# Shaping a nanobody against a Hyphomicrobium YlxR domain protein

The starting design is a 125-residue nanobody that meets its target, a YlxR domain-containing protein from Hyphomicrobium, mainly through the CDR3 loop. Every structure and binding outcome here is computed, not measured.

Target sequence: MATICVHRAEAASVKIAGQSMSCGSTPVFSDSSLPMEGRFVPGRGIYINHTLMQKQPAAVRMFVFKHECAHKSVGGNELAADCGAAQAGAREKWLTPAGVDTVCKALAGERAGGGYPSGAARCANIRKCYTNSSEKIVFEKSNTQKASGSGHLRSGY

Starting nanobody: QVQLVESGGGSVQAGGSLRLSCAASGRTFSIVKMAWFRQAPGKERENVAVISWSSGNTYYAESVKGRFTISRDNAKNTVYLQMNSLKPEDTAVYYCAASDYYSFFFRRRKFFEYWGQGTQVTVSS

Here is the predicted structure of the unmutated complex.
Amino acid sequence: MATICVHRAEAASVKIAGQSMSCGSTPVFSDSSLPMEGRFVPGRGIYINHTLMQKQPAAVRMFVFKHECAHKSVGGNELAADCGAAQAGAREKWLTPAGVDTVCKALAGERAGGGYPSGAARCANIRKCYTNSSEKIVFEKSNTQKASGSGHLRSGY
Amino acid sequence: QVQLVESGGGSVQAGGSLRLSCAASGRTFSIVKMAWFRQAPGKERENVAVISWSSGNTYYAESVKGRFTISRDNAKNTVYLQMNSLKPEDTAVYYCAASDYYSFFFRRRKFFEYWGQGTQVTVSS
């Protein structure tokens, strides 16, 4: 019988790398007994081992959370889950090109199998999804500056 | 915990069929994926087929595509591997495996944490 009381530490949001993160209404639990940084359990929610998370770089911690969140929408499709996390990171501005490199480094050496693509395939997909999302954001900000005629600059980035 | 028990192995002539069963017990409501693996003598264990519990999507190794079908009976918490047009190269111990979560880092052992004891399939020429 599984230990239930460990799974009740968190409900709606969680602080990851100093940022409050959520997955819509999906419950988030802290679980120090997990043998991994985080996981998505369908029909239950997202489980996070904060101690193991702290051993990962900030970009990886946030990426892991959003990757697990994406499983709610895409099921077992790992490339789609990675793409969802990359797009969220670009849109929400916590993922930078250096952050993508860090996530890709964390995937180095992951072998394909069991329905999972290789770490190399995942990294290539993440870079593509991130670049496409980043280019759209930069274009939109440039158009907003020109369209408004306000003279606002991006110096505050 | 999830416990897995395979059955249905045996000997068959090339071109024949077998159906393997894997009964799951324990925390079966949390199962995310189930899979069949096989290991021939002197070879590494290899994935044969996977079924996603949430979507029903299936994946097959290229060597068995079109000949093998993985399926699930929700009422019995059982997964099946229907093996048709069997070849001598399919001779192996077949293992059932299960995972009760998705996670970002795939390591072969962490992706499928629950394993059955295996059932022998022998295809004679």
């Amino acid at each position: 019988m599984a230990t239930i009381c460990v799974h009740r530490a968190e409900a709606a949001s969680v602080k990851i790398a100093g940022q409050s993160m959520s997955c819509g209404s999906t419950p988030v639990f802290s679980d120090s007994s997990l043998p991994m940084e985080g996981r998505f359990v369908p029909g239950r929610g997202i489980y996070i081992n904060h101690t193991l998370m702290q051993k990962q770089p900030a970009a990886v911690r946030m990426f892991v959370f959003k990757h697990e969140c994406a499983h709610k929408s895409v099921g077992g499709n790992e490339l789609a889950a990675d793409c969802g996390a990359a797009q969220a990171g670009a849109r929400e501005k916590w993922l930078t090109p250096a952050g993508v490199d860090t996530v890709c480094k964390a995937l180095a050496g992951e072998r394909a199998g069991g329905g999972y693509p290789s770490g190399a395939a995942r990294c290539a997909n993440i870079r593509k999804c991130y670049t496409n999302s980043s280019e759209k954001i930069v274009f939109e900000k440039s158009n907003t500056q020109k369209a408004s005629g306000s003279g606002h600059l991006r110096s505050g980035y | 915990q999830v416990q897995l028990v395979e059955s249905g192995g045996g000997s068959v002539q090339a071109g024949g069929s077998l159906r393997l069963s894997c009964a799951a017990s324990g925390r079966t409501f949390s199962i995310v994926k189930m899979a069949w693996f096989r290991q021939a003598p002197g070879k590494e264990r290899e994935n044969v087929a996977v079924i996603s519990w949430s979507s029903g999507n299936t994946y097959y190794a290229e060597s068995v595509k079109g000949r093998f079908t993985i399926s699930r009976d929700n009422a019995k918490n059982t997964v099946y591997l229907q093996m048709n047009s069997l070849k001598p190269e399919d001779t192996a111990v077949y293992y059932c495996a299960a995972s009760d979560y998705y996670s970002f880092f795939f390591r072969r052992r962490k992706f499928f944490e629950y394993w059955g004891q295996g059932t022998q399939v022998t295809v004679s020429s």

Numbering runs sequentially along each chain, without an antibody scheme. The binder's Tyr101 and Tyr102 lie along a target strand, Phe104 sits among helices, and Phe105 touches the target's Glu37, Gln56 and Ala106. The binder's Phe106 and Phe111 rest on a glycine-rich target loop containing Tyr116.

Each round applies replacements to the baseline, the best design so far.

## Round 1

Does Ser103 to Gln hurt predicted binding?

Result: No, it is essentially unchanged, and the baseline stays. Both residues hydrogen-bond through their backbone to the target's Tyr116. The longer glutamine also reaches the target's Met36, with no evident benefit.

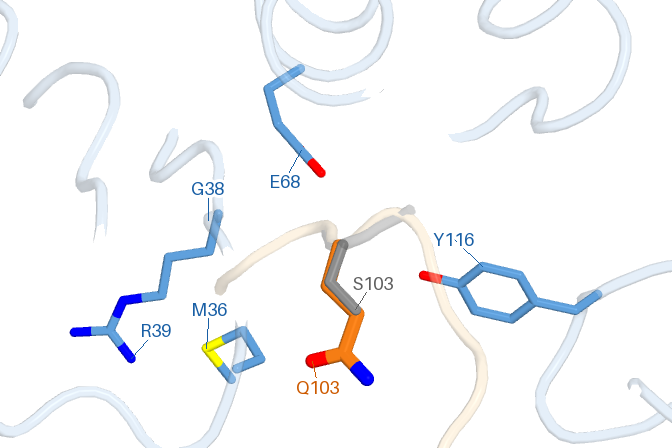
Ser103 to Gln near the target's Met36 and Tyr116, with the old side chain gray, the new one orange and target residues blue. Throughout, dashed lines are the polar contacts of just the one model drawn; the text goes by what most predictions agree on, which may be fewer bonds.

## Round 2

Does Tyr101 to Asn reduce the binder's predicted affinity?

Result: Yes, it does. Tyrosine lies against the target's Met36 and Arg39, whose long side chains suit a broad ring. Small, polar asparagine probably cannot cover them, though its own placement is uncertain.

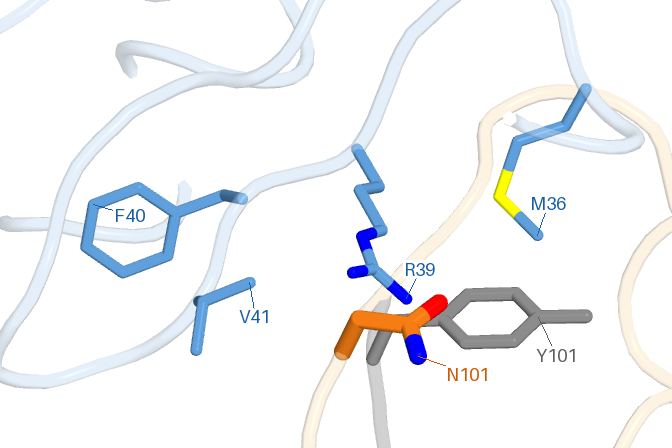
Tyr101 to Asn beside the target's Met36 and Arg39.

## Round 3

Is modelled binding preserved, improved or reduced following Tyr101 to Val?

Result: Reduced, so tyrosine stays. The variant has no reliable binding geometry. Hydrophobicity alone seems insufficient beside the target's Met36 and Arg39, perhaps because valine lacks the ring's reach.

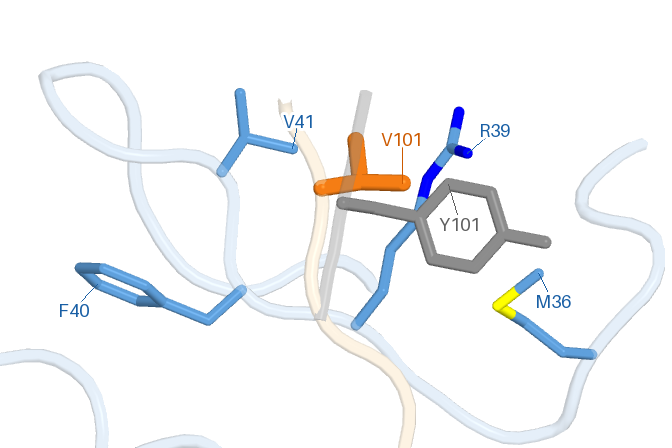
Tyr101 to Val with the target's Met36, Arg39 and Val41.

## Round 4

Is the Phe111 to Ala variant predicted to bind more strongly or more weakly than the baseline?

Result: More strongly, and it becomes the baseline. Phenylalanine touches the target's Gly114 and Tyr116, whereas alanine makes no lasting contact. The binder's Phe106 picks up the target's Gly114, but Phe106 and Tyr102 each lose a hydrogen bond. These contacts do not explain the gain.

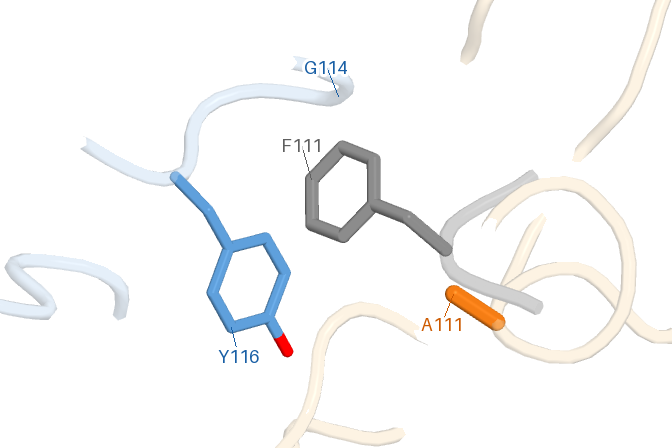
Phe111 to Ala next to the target's Gly114 and Tyr116.

## Round 5

Does Phe105 to Asn hurt computed binding?

Result: No, it helps, and the replacement is kept. Phenylalanine occupies a patch formed by the target's Glu37, Gln56, Ala106 and Leu107. Asparagine instead lies against the target's Tyr116, with a backbone hydrogen bond to its Arg122.

The binder's Phe106 leaves the glycine-rich loop and takes over much of the vacated patch, while Ser103 gains a backbone hydrogen bond to the target's His67. Removing one of two adjacent rings may let CDR3 settle more comfortably.

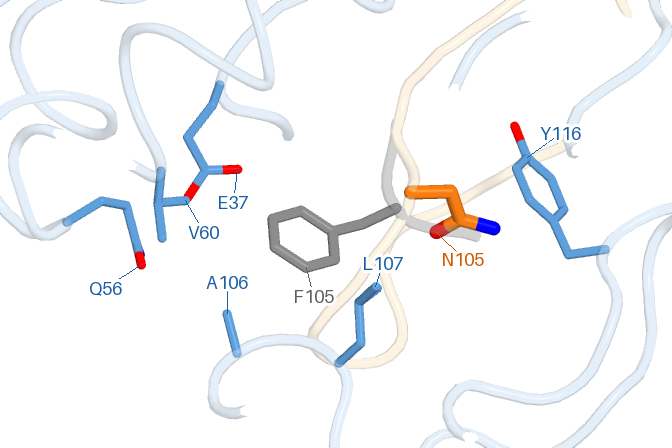
Phe105 to Asn amid the target's Glu37, Gln56, Ala106 and Tyr116.

## Round 6

Taken together, do Tyr101 to Phe, Ser103 to Arg, Phe104 to Met and Phe106 to Tyr reduce predicted affinity?

Result: Yes, sharply, and none is kept. The variant cannot be placed with confidence. In the baseline, Ser103 hydrogen-bonds to the target's His67 and Tyr116, while Phe104 and Phe106 cover largely nonpolar helix surfaces. Arginine might crowd the serine's site and methionine might fit less snugly than a ring, but no single replacement can be blamed.

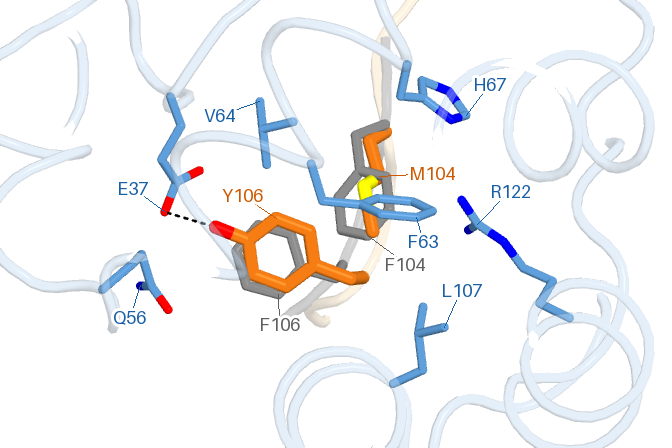
Phe104 to Met and Phe106 to Tyr with the target's Gln56, Phe63, Val64 and His67.

## Round 7

Is predicted binding preserved, improved or reduced following Tyr102 to Ser?

Result: Greatly reduced, with no dependable pose. Tyr102 pairs backbone to backbone with the target's Phe40 and lays its ring on the target's Pro42, His71, Gly75 and Gly76. Serine could make the same backbone bond, so the missing ring is the likely cause.

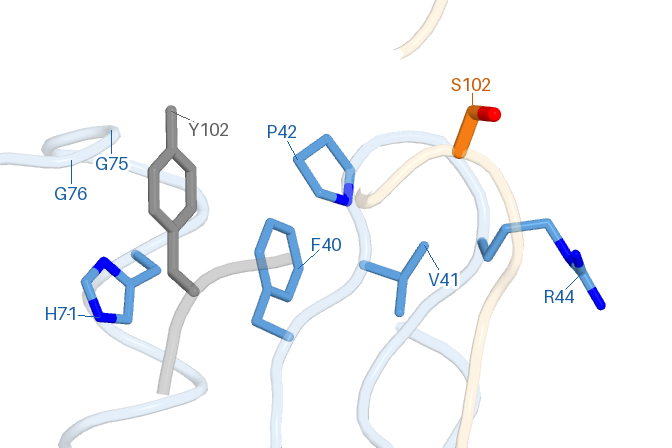
Tyr102 to Ser, with the variant laid onto the earlier design's pose, near the target's Phe40, Pro42 and His71.

## Round 8

Is the Tyr101 to Gly variant expected to be a stronger or weaker binder than the baseline?

Result: Weaker. Tyrosine now covers the target's Met36, Arg39 and Val41, while glycine only grazes the strand. A new salt bridge from the binder's Asp100 to the target's Arg39 does not compensate. As with asparagine and valine, lost side-chain surface probably matters.

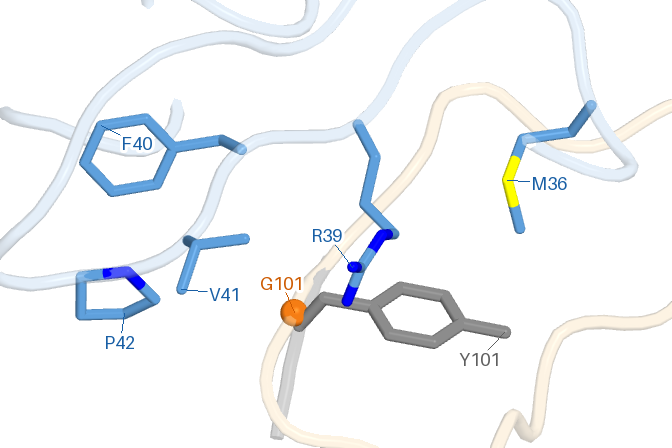
Tyr101 to Gly along the target's Arg39, Phe40, Val41 and Pro42.

## Round 9

Does Phe112 to Tyr hurt modelled binding?

Result: No, it is about the same, so phenylalanine remains. Either ring rests on the target's Gly114, and tyrosine adds a hydrogen bond to that residue's backbone. The bond may merely replace one with water.

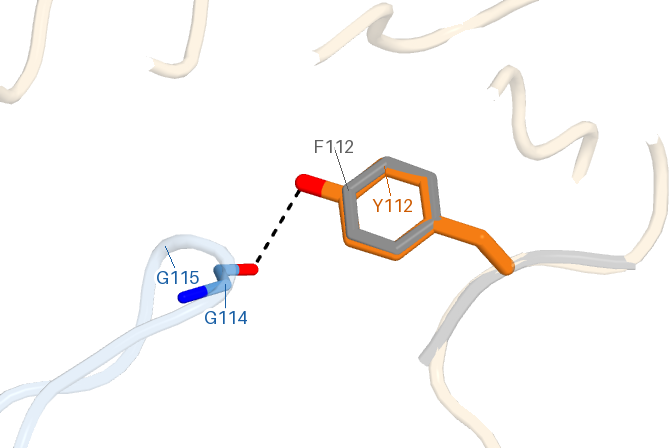
Phe112 to Tyr beside the target's Gly114 and Gly115.

## Round 10

Does Arg107 to Gln reduce predicted affinity?

Result: No, it leaves it much as it is, and the baseline stands. The backbone hydrogen bond to the target's Glu110 survives, and glutamine adds a bond to the target's Gln56. The positive charge at binder position 107 appears dispensable.

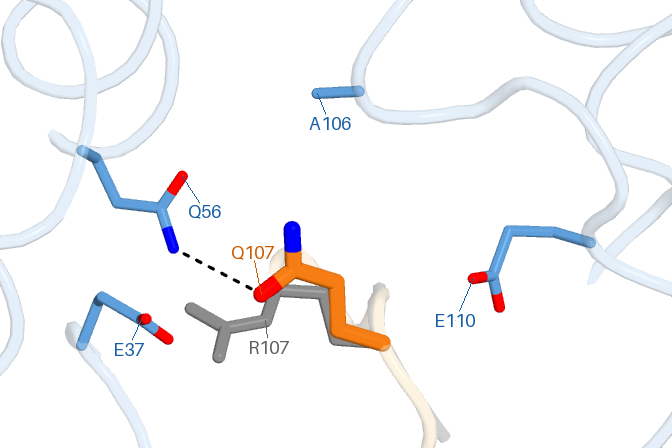
Arg107 to Gln near the target's Gln56 and Glu110.

## Round 11

Is computed binding preserved, improved or reduced following Asn105 to Pro, Arg108 to Tyr, Arg109 to Glu and Lys110 to Arg?

Result: Improved, and all four carry forward. The binder's Arg108 sits close to the target's Arg111, a like charge. Tyrosine removes that pairing and spreads across the target's Arg111, Ala112, Gly113, Gly114 and Tyr116, where exposed glycine backbone suits a flat ring.

Pro105 keeps contact with the target's Tyr116 and may stiffen CDR3, although the backbone bond to the target's Arg122 disappears. The binder's Arg110 hydrogen-bonds to the backbone of the target's Pro35, which lysine does not. Glu109 gives up arginine's contact with the target's Met36 and salt bridge to its Glu37. The gain belongs to the set as a whole.

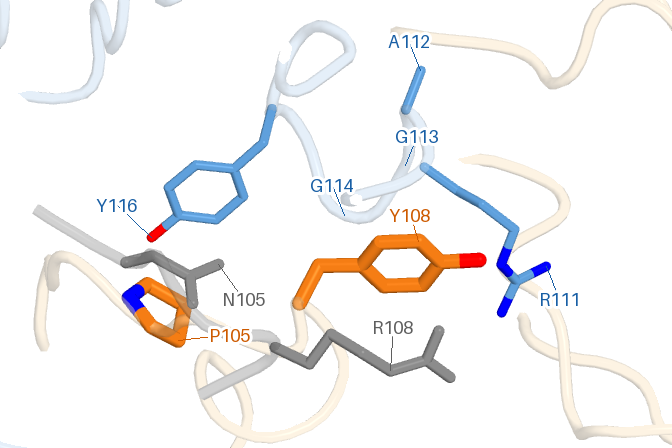
Arg108 to Tyr and Asn105 to Pro, with the old binder laid onto the new pose, against the target's Arg111, Gly113, Gly114 and Tyr116.

## Round 12

Is the Phe104 to Asn variant a stronger or weaker binder than the baseline in the prediction?

Result: Much weaker. Phenylalanine fills a pocket lined by the target's Phe63, Val64, His67, Leu107 and Arg122. Asparagine keeps the backbone bond to the target's Glu68 and hydrogen-bonds to Arg122, but lies against only His67. A polar bond apparently cannot make up for leaving the hydrophobic lining uncovered.

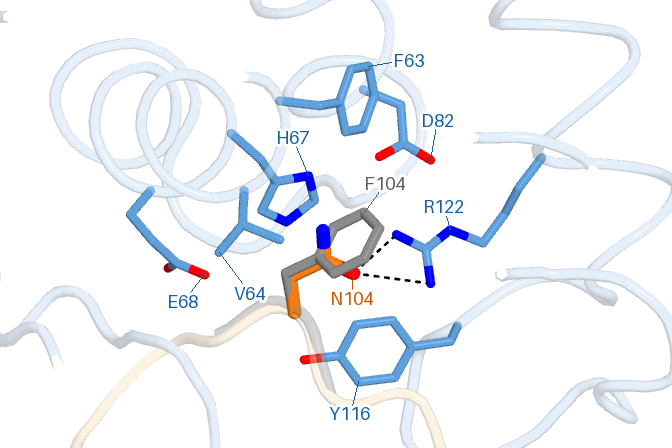
Phe104 to Asn among the target's Phe63, Val64, His67 and Arg122.

## Round 13

Does combining Ser103 to Trp, Phe106 to Tyr, Tyr108 to Asp and Glu109 to Trp hurt predicted binding?

Result: Yes, badly, and no convincing complex emerges. Tryptophan may be too bulky for the serine's site near the target's Met36 and Tyr116, and aspartate removes the ring from the glycine-rich loop. Phe106 to Tyr also appears in round 6, but never alone, so its own effect is unknown.

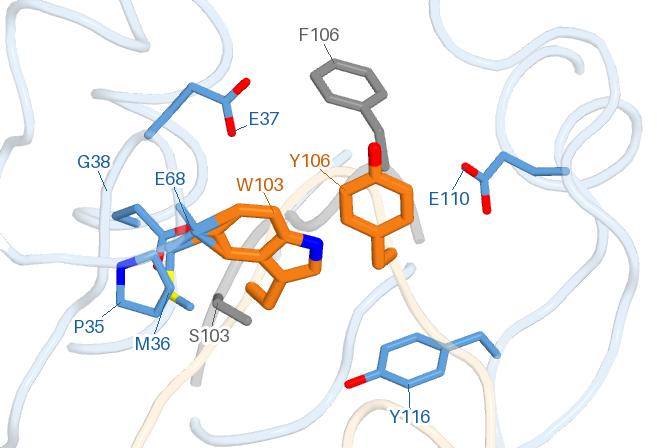
Ser103 to Trp and Phe106 to Tyr near the target's Met36, Glu37 and Tyr116.

## Round 14

Does Tyr108 to Leu reduce the binder's expected affinity?

Result: Yes, greatly. Leucine keeps the target's Gly113 and Tyr116 but loses its Arg111, Ala112 and Gly114. Since leucine is also uncharged, avoiding repulsion is evidently not enough here. Tyrosine's broad, flat face probably matters in itself.

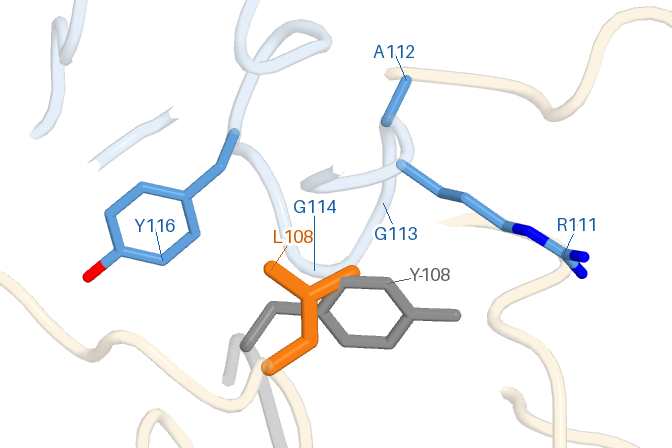
Tyr108 to Leu over the target's loop from Arg111 to Tyr116.

## Round 15

Is predicted binding preserved, improved or reduced following Lys33 to Asn, Tyr101 to Glu, Pro105 to Val and Arg110 to Ile?

Result: Markedly reduced. Glu101 forms a salt bridge with the target's Arg39 but loses its Met36. Val105 and Ile110 both reach that methionine, though Ile110 drops the hydrogen bond to the target's Pro35. In CDR1, Asn33 loses lysine's faint touch on the glycine-rich loop.

Elsewhere, the binder's Ser103 loses its bond to the target's His67, and Phe106 slips off the target's Glu37 and Val60. Losing Tyr101 fits the earlier rounds, but the four effects cannot be separated.

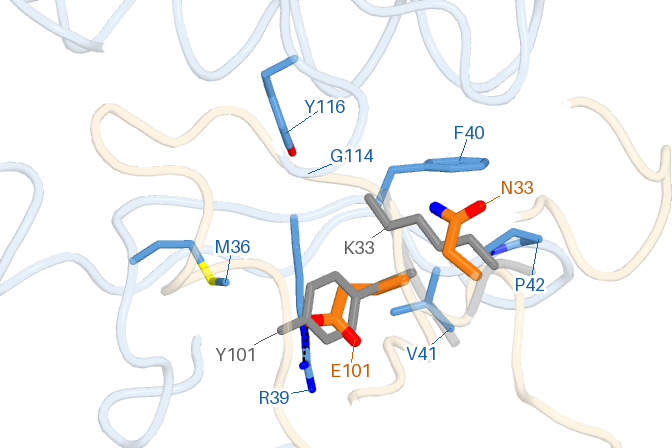
Tyr101 to Glu and Lys33 to Asn with the target's Met36, Arg39, Gly114 and Tyr116.

## Round 16

Is the Phe104 to Tyr variant modelled as a stronger or weaker binder than the baseline?

Result: Far weaker, so phenylalanine stays. The ring keeps most of its pocket contacts but loses the target's Leu107, and a new salt bridge from the binder's Glu109 to the target's Arg111 does not rescue it. The hydroxyl may be awkward to bury. Like asparagine, tyrosine brings a polar group into a largely hydrophobic site.

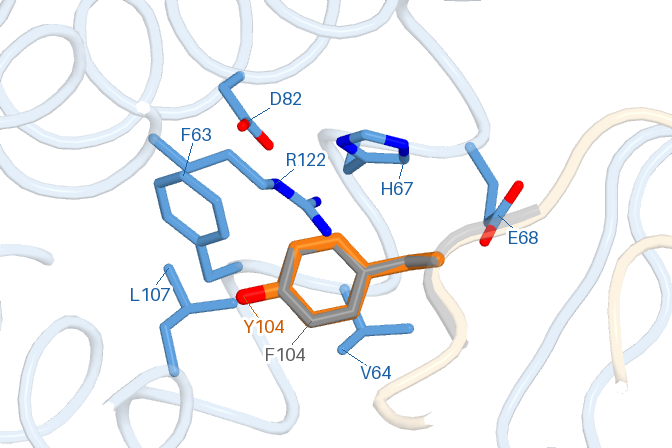
Phe104 to Tyr among the target's Phe63, Val64, His67 and Leu107.

## What this target wants

The best design comes from round 11 and is predicted to bind far better than the start, with a confidently modelled interface. It carries Phe105 to Pro, Arg108 to Tyr, Arg109 to Glu, Lys110 to Arg and Phe111 to Ala.

Final nanobody: QVQLVESGGGSVQAGGSLRLSCAASGRTFSIVKMAWFRQAPGKERENVAVISWSSGNTYYAESVKGRFTISRDNAKNTVYLQMNSLKPEDTAVYYCAASDYYSFPFRYERAFEYWGQGTQVTVSS

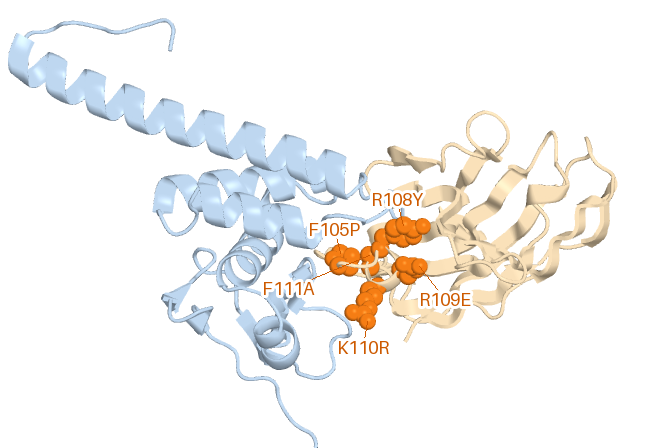
The final complex, with the target pale blue, the binder pale orange and side chains that differ from the start as orange spheres.

The predictions favor a CDR3 with well-placed rings. Binder Phe104 fills the hydrophobic pocket between helices, Tyr101 and Tyr102 cover the target's strand around Arg39 to Pro42, and Tyr108 lies flat on the glycine-rich loop. Binder Phe106 covers the patch around the target's Gln56 and Val60, though it is never replaced alone.

Between these anchors, the models favor proline or asparagine over phenylalanine at binder position 105, and alanine over phenylalanine at 111. Serine at 103 suffices, with glutamine tolerated in the starting design. They disfavor shrinking the rings at 101, 102 or 108 and putting polar groups at 104. Extra hydrogen bonds at 107 and 112 bring no clear predicted gain, and no new polar contact makes up for a lost anchor.